Client: The target is a RelE/ParE family toxin from a type II toxin-antitoxin system of Nitrosotenuis.

Target sequence: METKVMGSPKFMKFYDSIPKASDLYREIDDALTFLKENYMRGQRIEHKKWPQCYVQAFDVNNLRRLELREGRRLIYTIYTKSDVIQCNVLEVFDNHKEYDKRFGY

Starting minibinder, 80 residues: DEEVEEFVKSELFRELVEELVELIRKFGDKIYIFADNEEEFEDYEDFKVFAKMFLADKGENLSEEMKEAFFDEVWERLNQ

Structure prediction before any mutation:
Amino acid sequence: METKVMGSPKFMKFYDSIPKASDLYREIDDALTFLKENYMRGQRIEHKKWPQCYVQAFDVNNLRRLELREGRRLIYTIYTKSDVIQCNVLEVFDNHKEYDKRFGY
Amino acid sequence: DEEVEEFVKSELFRELVEELVELIRKFGDKIYIFADNEEEFEDYEDFKVFAKMFLADKGENLSEEMKEAFFDEVWERLNQ
């Protein structure tokens, strides 16, 4: 079974903006590698906590977060098609304050 | 109907279409991170996953019919 990692438009703009020699780039790159190796690595986010912008805009049936350094969080969803698992990386929050604001904590 | 026809003639529609087409062409095969070969969207449904995320980020209040018109136009341009 193959695992693919796709970046959303927002994520791709973010990822493209990071200097490749930076610690941040390495952290994000490592996180994407973790997802490719184990798409279940992130914590499941309870359905009742899903921000409406995700629910209303997509037919997502799951939402997960991968916790990184310094409160940074990567949000992704899993899409299954035939024999492929696809991780759709939606966005990265630089700190838990921004994340808590989006998720209503 | 008239609402959809007005939308597809609007500057907003043109701007959204041009922006998404430009993004997809800019990133190309990099949208599928770690792909060993060049990959494009496998089919229309995979493209719509990416396109829906784009529209969600824009926050525009579009009807489902307006969204489908947008998806159709972008997909058509990508496959020209």

Where do they meet?

Consultant: Binder helix 2 lies against the target helix bearing M12, K13 and D16. In the following loop, binder I31 and I33 make backbone hydrogen bonds with target strand residues G7 and V5. Binder helix 3 covers target M6, S8, P9 and F58, while binder D43 and D46 form salt bridges with target K81.

All structures and binding outcomes here are computed, not measured. Each round edits the best design so far, called the reference.

Client: What does E42I+F50Y do in round 1?

Consultant: It is predicted to weaken binding. Loop position 42 only grazes the target before and after. In helix 3, Y50 keeps the phenylalanine's contacts with target M6, S8 and P9, but binder M53 loses P9. The added hydroxyl may fit poorly, though removing an acid near target lysines could also matter.

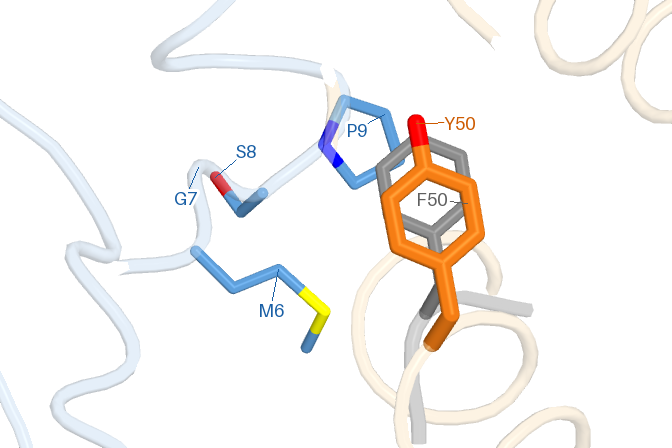
F50Y beside target M6, G7, S8 and P9, with the old side chain gray, the new one orange and target residues blue. In every panel, a dashed line is a polar contact in that particular model; only those that persist from model to model count as bonds in the text.

Client: Round 2 tries F41D+D46N.

Consultant: The calculation strongly disfavors it. Binder F41, in the loop, has no stable target contact, whereas D46 in helix 3 pairs with target K81. The variant cannot be placed reliably, so blaming the neutralized salt bridge is only an inference.

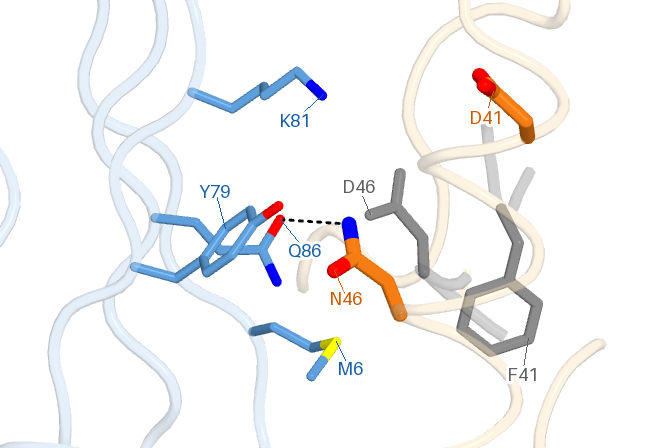
F41D+D46N with target M6, Y79, K81 and Q86.

Client: And E39T+F50I in round 3?

Consultant: A large weakening of binding is predicted, and the modelled arrangement becomes uncertain. Binder E39 is a loop residue without a lasting target partner, so suspicion falls on F50. A branched isoleucine may be unable to replace its flat ring against target M6, S8 and P9.

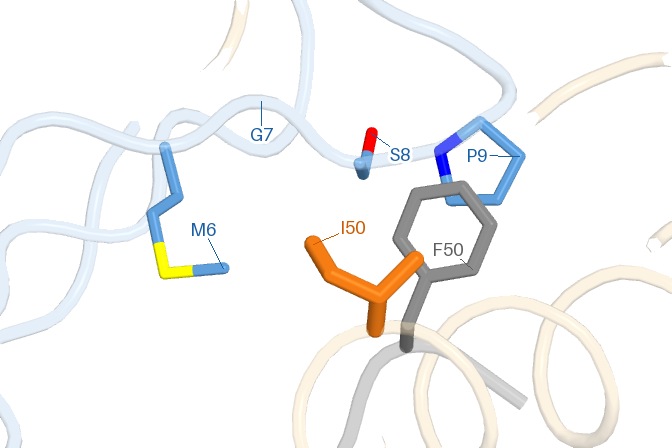
F50I beside target M6, G7, S8 and P9.

Client: How does K26I+D46K fare in round 4?

Consultant: It is disfavored by the calculation. Binder position 26 loses its salt bridge to target D16, and position 46 trades its bridge to target K81 for a like charge near target K4. The binder's D43 also parts from K81, and its M53 from target P9. Lost attraction and new repulsion are plausible causes.

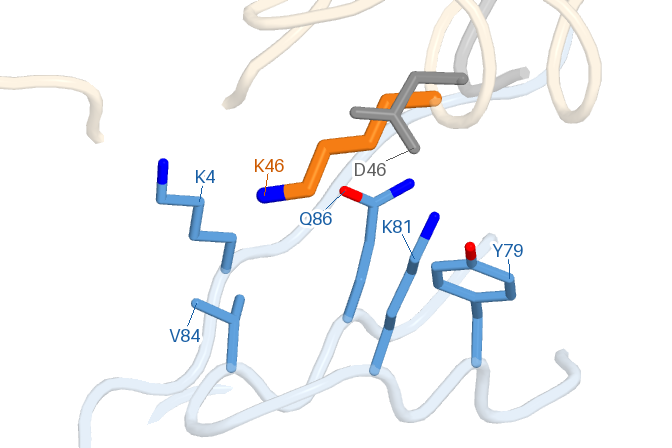
D46K among target K4, Y79, K81, V84 and Q86.

Client: Round 5 puts L23I+K26Y into helix 2.

Consultant: This is predicted to strengthen binding and becomes the reference. I23 keeps leucine's contact with target K13 and also reaches target P9. Y26 replaces the salt bridge to target D16 with a hydrogen bond. Broader nonpolar contact with a polar link retained may explain it, but neither edit is tested alone.

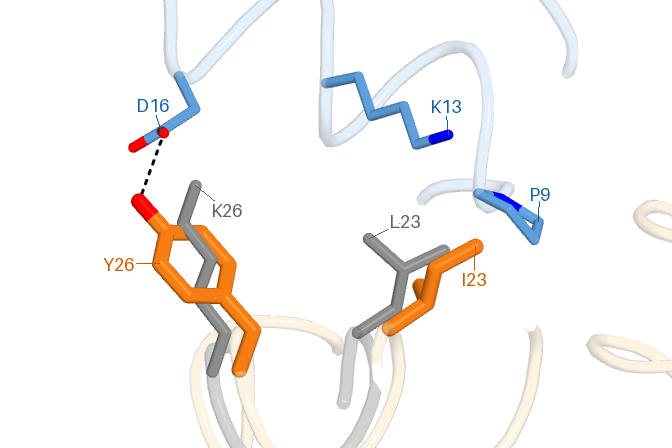
L23I+K26Y facing target P9, K13 and D16.

Client: What about I33L+E42D, both in the loop, in round 6?

Consultant: Predicted binding is about unchanged, so the reference stays. L33 retains the backbone bond to target V5 and adds target M12 and Y15 to its neighbors. Either acid at 42 pairs with target K4. Binder F41 gains target M6 while binder V49 loses target Y79, so the changes may offset one another.

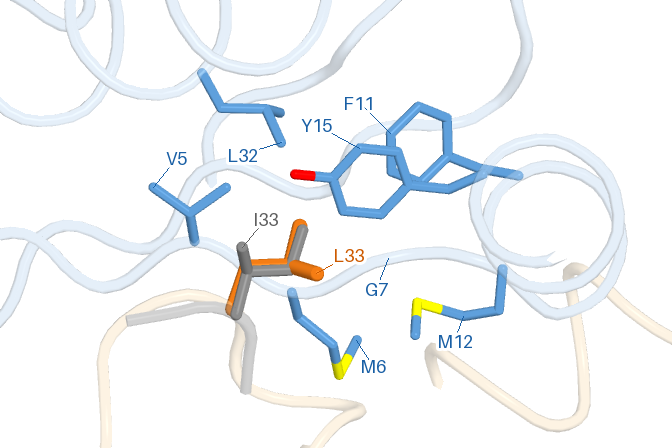
I33L among target V5, F11, M12, Y15 and L32.

Client: Round 7 is F34V+F54L.

Consultant: That pair is heavily disfavored by the calculation. In the reference, loop residue F34 rests against target V5, L32, T33 and K36, and F54 in helix 3 meets target P9. Smaller side chains may leave those surfaces uncovered, but there is no dependable placement to confirm it.

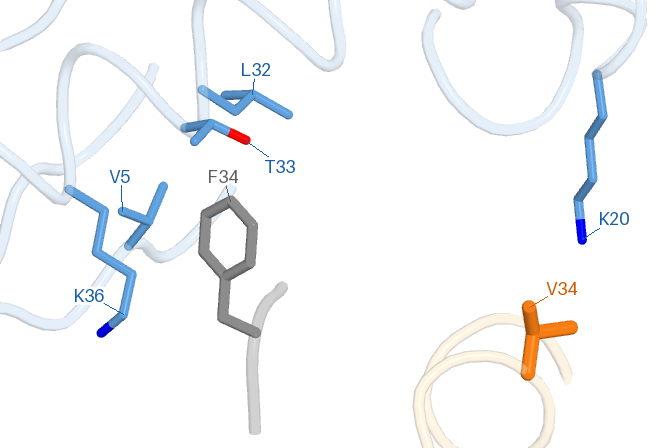
F34V, laid onto the earlier design's pose, near target V5, L32, T33 and K36.

Client: What follows from M53V+F54A in round 8?

Consultant: Binding is predicted to weaken sharply. Binder M53 reaches from helix 3 to target S8, F58, N88 and L90, and F54 covers target P9. Shortening both probably hollows out the interface, although the variant's own contacts are too uncertain to read.

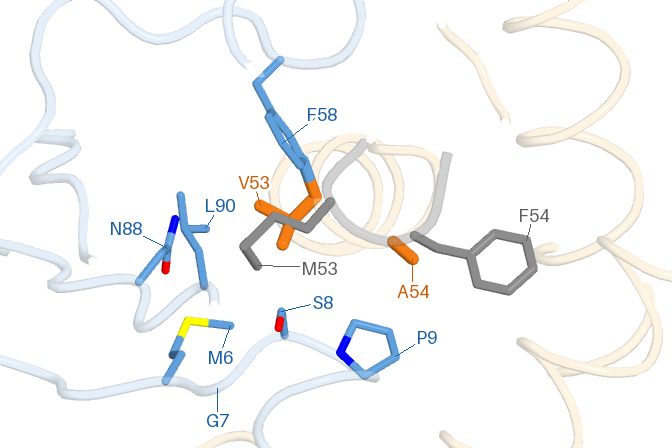
M53V+F54A with target S8, P9, F58, N88 and L90.

Client: And F27N+N61S in round 9?

Consultant: The calculation disfavors it by a wide margin. Binder F27 lies across target M12, K13 and D16, and asparagine holds none of them. Binder E19 and I23 also lose K13, and Y26 loses D16, suggesting that the ring seats helix 2. Loop position 61 has no persistent contact in either form.

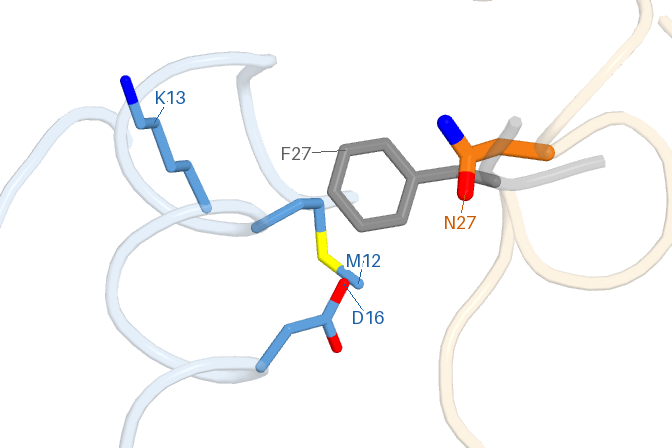
F27N facing target M12, K13 and D16.

Client: Round 10 combines I31L+F50I.

Consultant: It is predicted to weaken binding greatly. L31 keeps the backbone bond to target G7 but shifts from target M6 to M12. I50 gives up the ring's contacts with target G7 and S8, and binder E42 loses target K4. Both pairs containing F50I fare badly, which points toward the missing ring without isolating it.

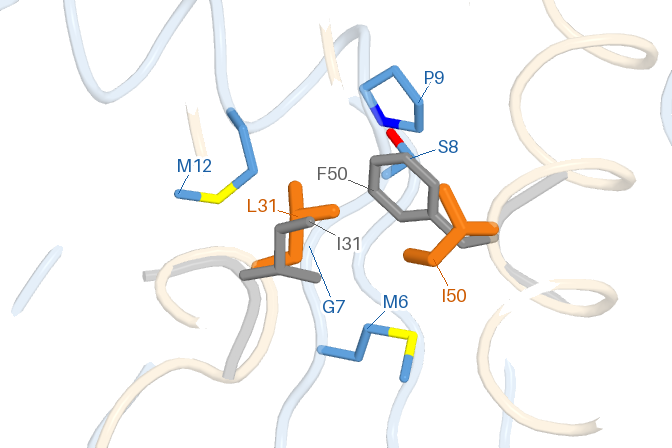
I31L+F50I beside target M6, G7, S8, P9 and M12.

Client: How about D46G+M53Q in round 11?

Consultant: This is strongly disfavored by the calculation, which finds no trustworthy arrangement. The edits remove an acid paired with target K81 and put a polar amide where methionine meets target F58 and L90. Either could be costly, and glycine may also loosen binder helix 3.

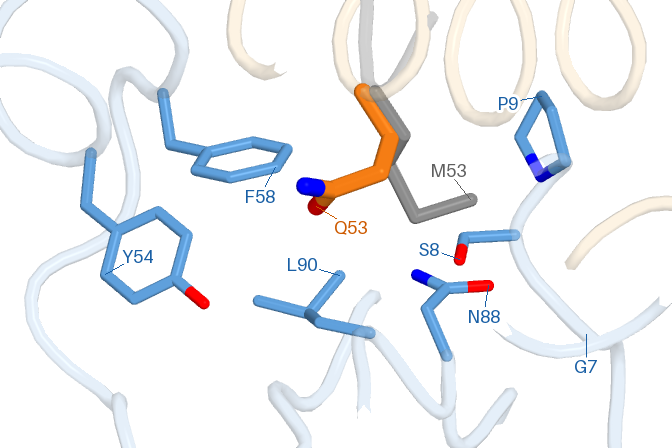
M53Q, laid onto the earlier design's pose, near target S8, F58, N88 and L90.

Client: Round 12 brings E19I+D46V.

Consultant: Much weaker binding is predicted. Binder E19, in helix 2, and D46 lose their salt bridges to target K13 and K81, respectively. I19 finds no regular partner, V46 merely brushes target M6 and Q86, and binder I23 slips off K13. Nonpolar side chains seem poor substitutes for acids facing these lysines.

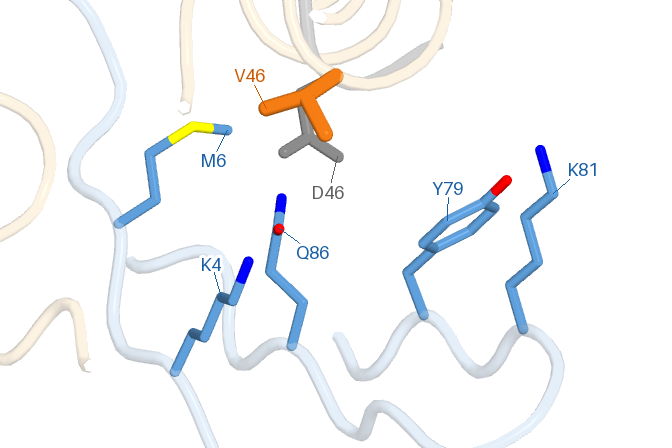
D46V among target K4, M6, Y79, K81 and Q86.

Client: What does I31P+D43A do in round 13?

Consultant: The calculation heavily disfavors it. P31 preserves both the contact with target M6 and the backbone bond to target G7, so its contacts don't explain the drop. A43 loses the bridge to target K81, and binder V49 leaves target Y79. The lost charge or a proline-constrained loop could be responsible.

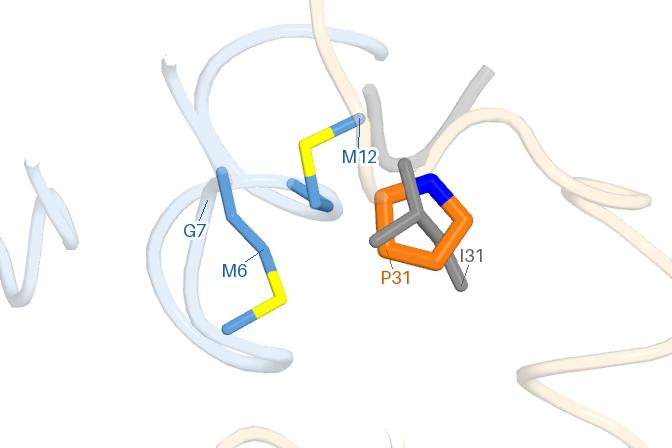
I31P beside target M6, G7 and M12.

Client: And D43W+F50Y in round 14?

Consultant: It is predicted to weaken binding. W43 leans against target K81 but cannot pair with its charge. Y50 still meets target M6, S8 and P9, though not G7. As in round 1, tyrosine arrives alongside the loss of an acid, so its own cost is unclear.

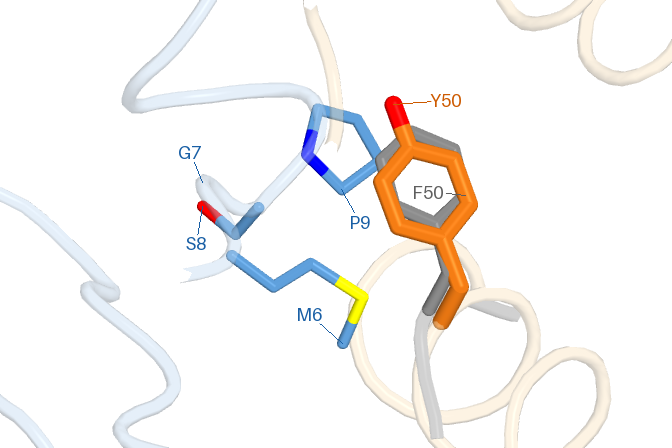
F50Y against target M6, G7, S8 and P9.

Client: Round 15 tests I31A+V49L.

Consultant: The pair is disfavored by the calculation. A31 keeps the backbone bond to target G7, which needs no particular side chain, but loses target M6. In helix 3, L49 retains valine's contact with M6 and loses target Y79. Thinner nonpolar coverage of the target's strands is a likely reason.

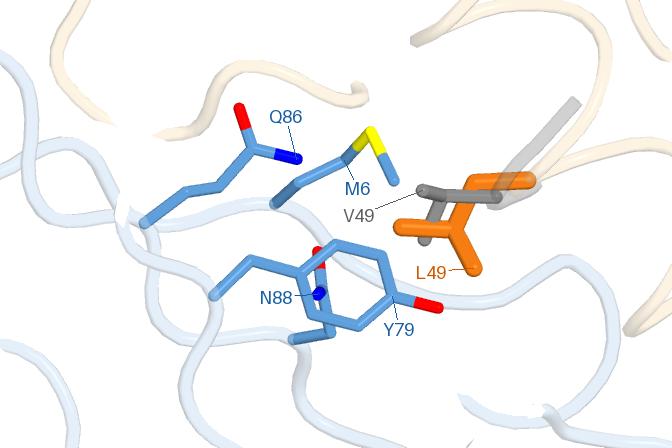
V49L with target M6, Y79, Q86 and N88.

Client: What of I23D+F27L in round 16?

Consultant: Binding is predicted to weaken. D23 gains a salt bridge with target K13 but leaves target P9, and L27 keeps only target M12. Binder I31 loses its backbone bond to target G7, while binder K52 picks up target F58. Apparently the gains cannot repay what is lost.

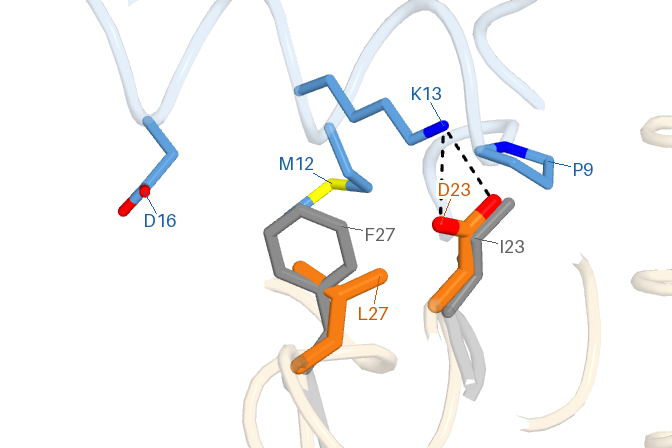
I23D+F27L facing target P9, M12, K13 and D16.

Client: Round 17 is D57T+N61L.

Consultant: The calculation favors it, and it becomes the reference. In helix 3, T57 gives up the salt bridge to target K10 but still touches it, adding contact with target L90 and a backbone hydrogen bond to target R102. Loop position 61, previously unengaged, now meets target C53 and Q56.

Binder K52 and A56 also gain target F58 and Y54, and binder L62 makes a backbone hydrogen bond to target Q56. Together the edits seem to extend the interface along that target helix.

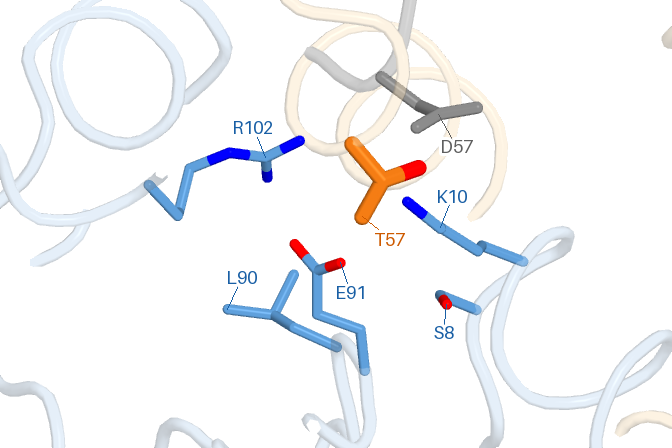
D57T among target S8, K10, L90, E91 and R102.

Client: How does E38D+F50M fare in round 18?

Consultant: It is predicted to weaken binding substantially. Neither acid at loop position 38 holds the target. M50 keeps only target P9, losing M6 and S8, which suggests that a flexible chain cannot cover this stretch as the ring does.

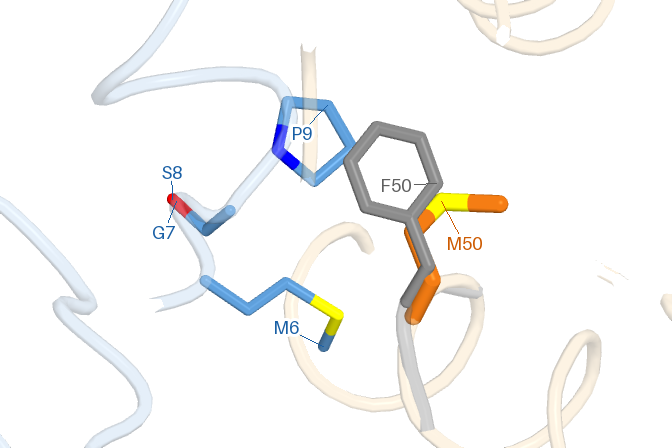
F50M beside target M6, G7, S8 and P9.

Client: And I33L+V49F in round 19?

Consultant: This is favored by the calculation and carried forward. Where V49 only skims target M6, Q86 and N88, F49 settles against target M6, V60, Y79 and N88. L33 keeps its backbone bond to target V5 and exchanges target F11 for Y15, while binder I31 gains target M12.

The pair containing I33L in round 6 makes little difference, so the ring filling spare room is the likelier cause, though the partner edit and reference both differ.

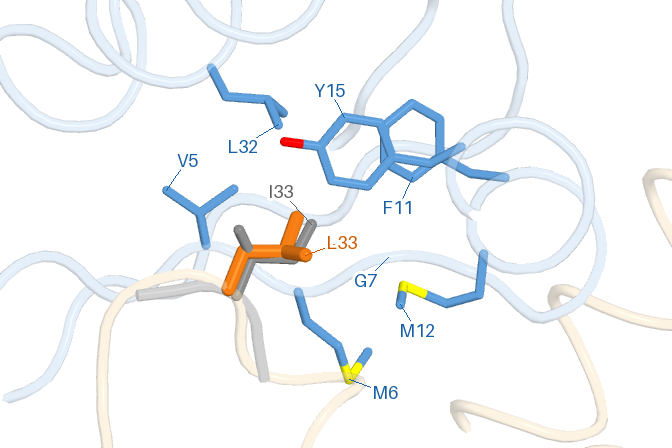
I33L with target V5, F11, M12, Y15 and L32.

Client: Which design is best overall?

Consultant: The one carrying L23I+K26Y+I33L+V49F+D57T+N61L. It is strongly favored over the start by the calculation, and its interface is modelled with confidence.

Its sequence: DEEVEEFVKSELFRELVEELVEIIRYFGDKIYLFADNEEEFEDYEDFKFFAKMFLATKGELLSEEMKEAFFDEVWERLNQ

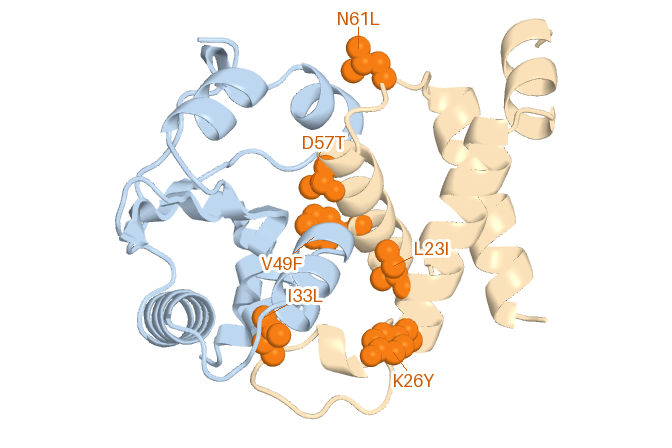
The whole final complex, with the target pale blue, the binder pale orange and side chains that differ from the start as orange spheres.

Client: So what does this target want from a binder?

Consultant: The predictions favor a broad nonpolar center in binder helix 3: F50 over target M6, S8 and P9, F54 beside P9, a long M53 reaching target F58 and L90, and an aromatic F49 against target V60 and Y79. In helix 2 they favor I23 and the ring of F27. Y26 comes along with I23, but its hydrogen bond is absent from the final model.

In the binder loop, the favored designs keep backbone bonds to target V5 and G7, with isoleucine at 31, isoleucine or leucine at 33, and phenylalanine at 34. Around the rim they keep acids at binder 19, facing target K13, and at 43 and 46, facing target K81. Uncharged T57 and nonpolar L61 extend the binder toward target R102 and Q56.

Because the edits come in pairs, each preference is an inference. Still, the predictions argue against shrinking the binder's interface phenylalanines, replacing F50 even with tyrosine, making position 53 short or polar, and removing or reversing the negative charges that face target K81.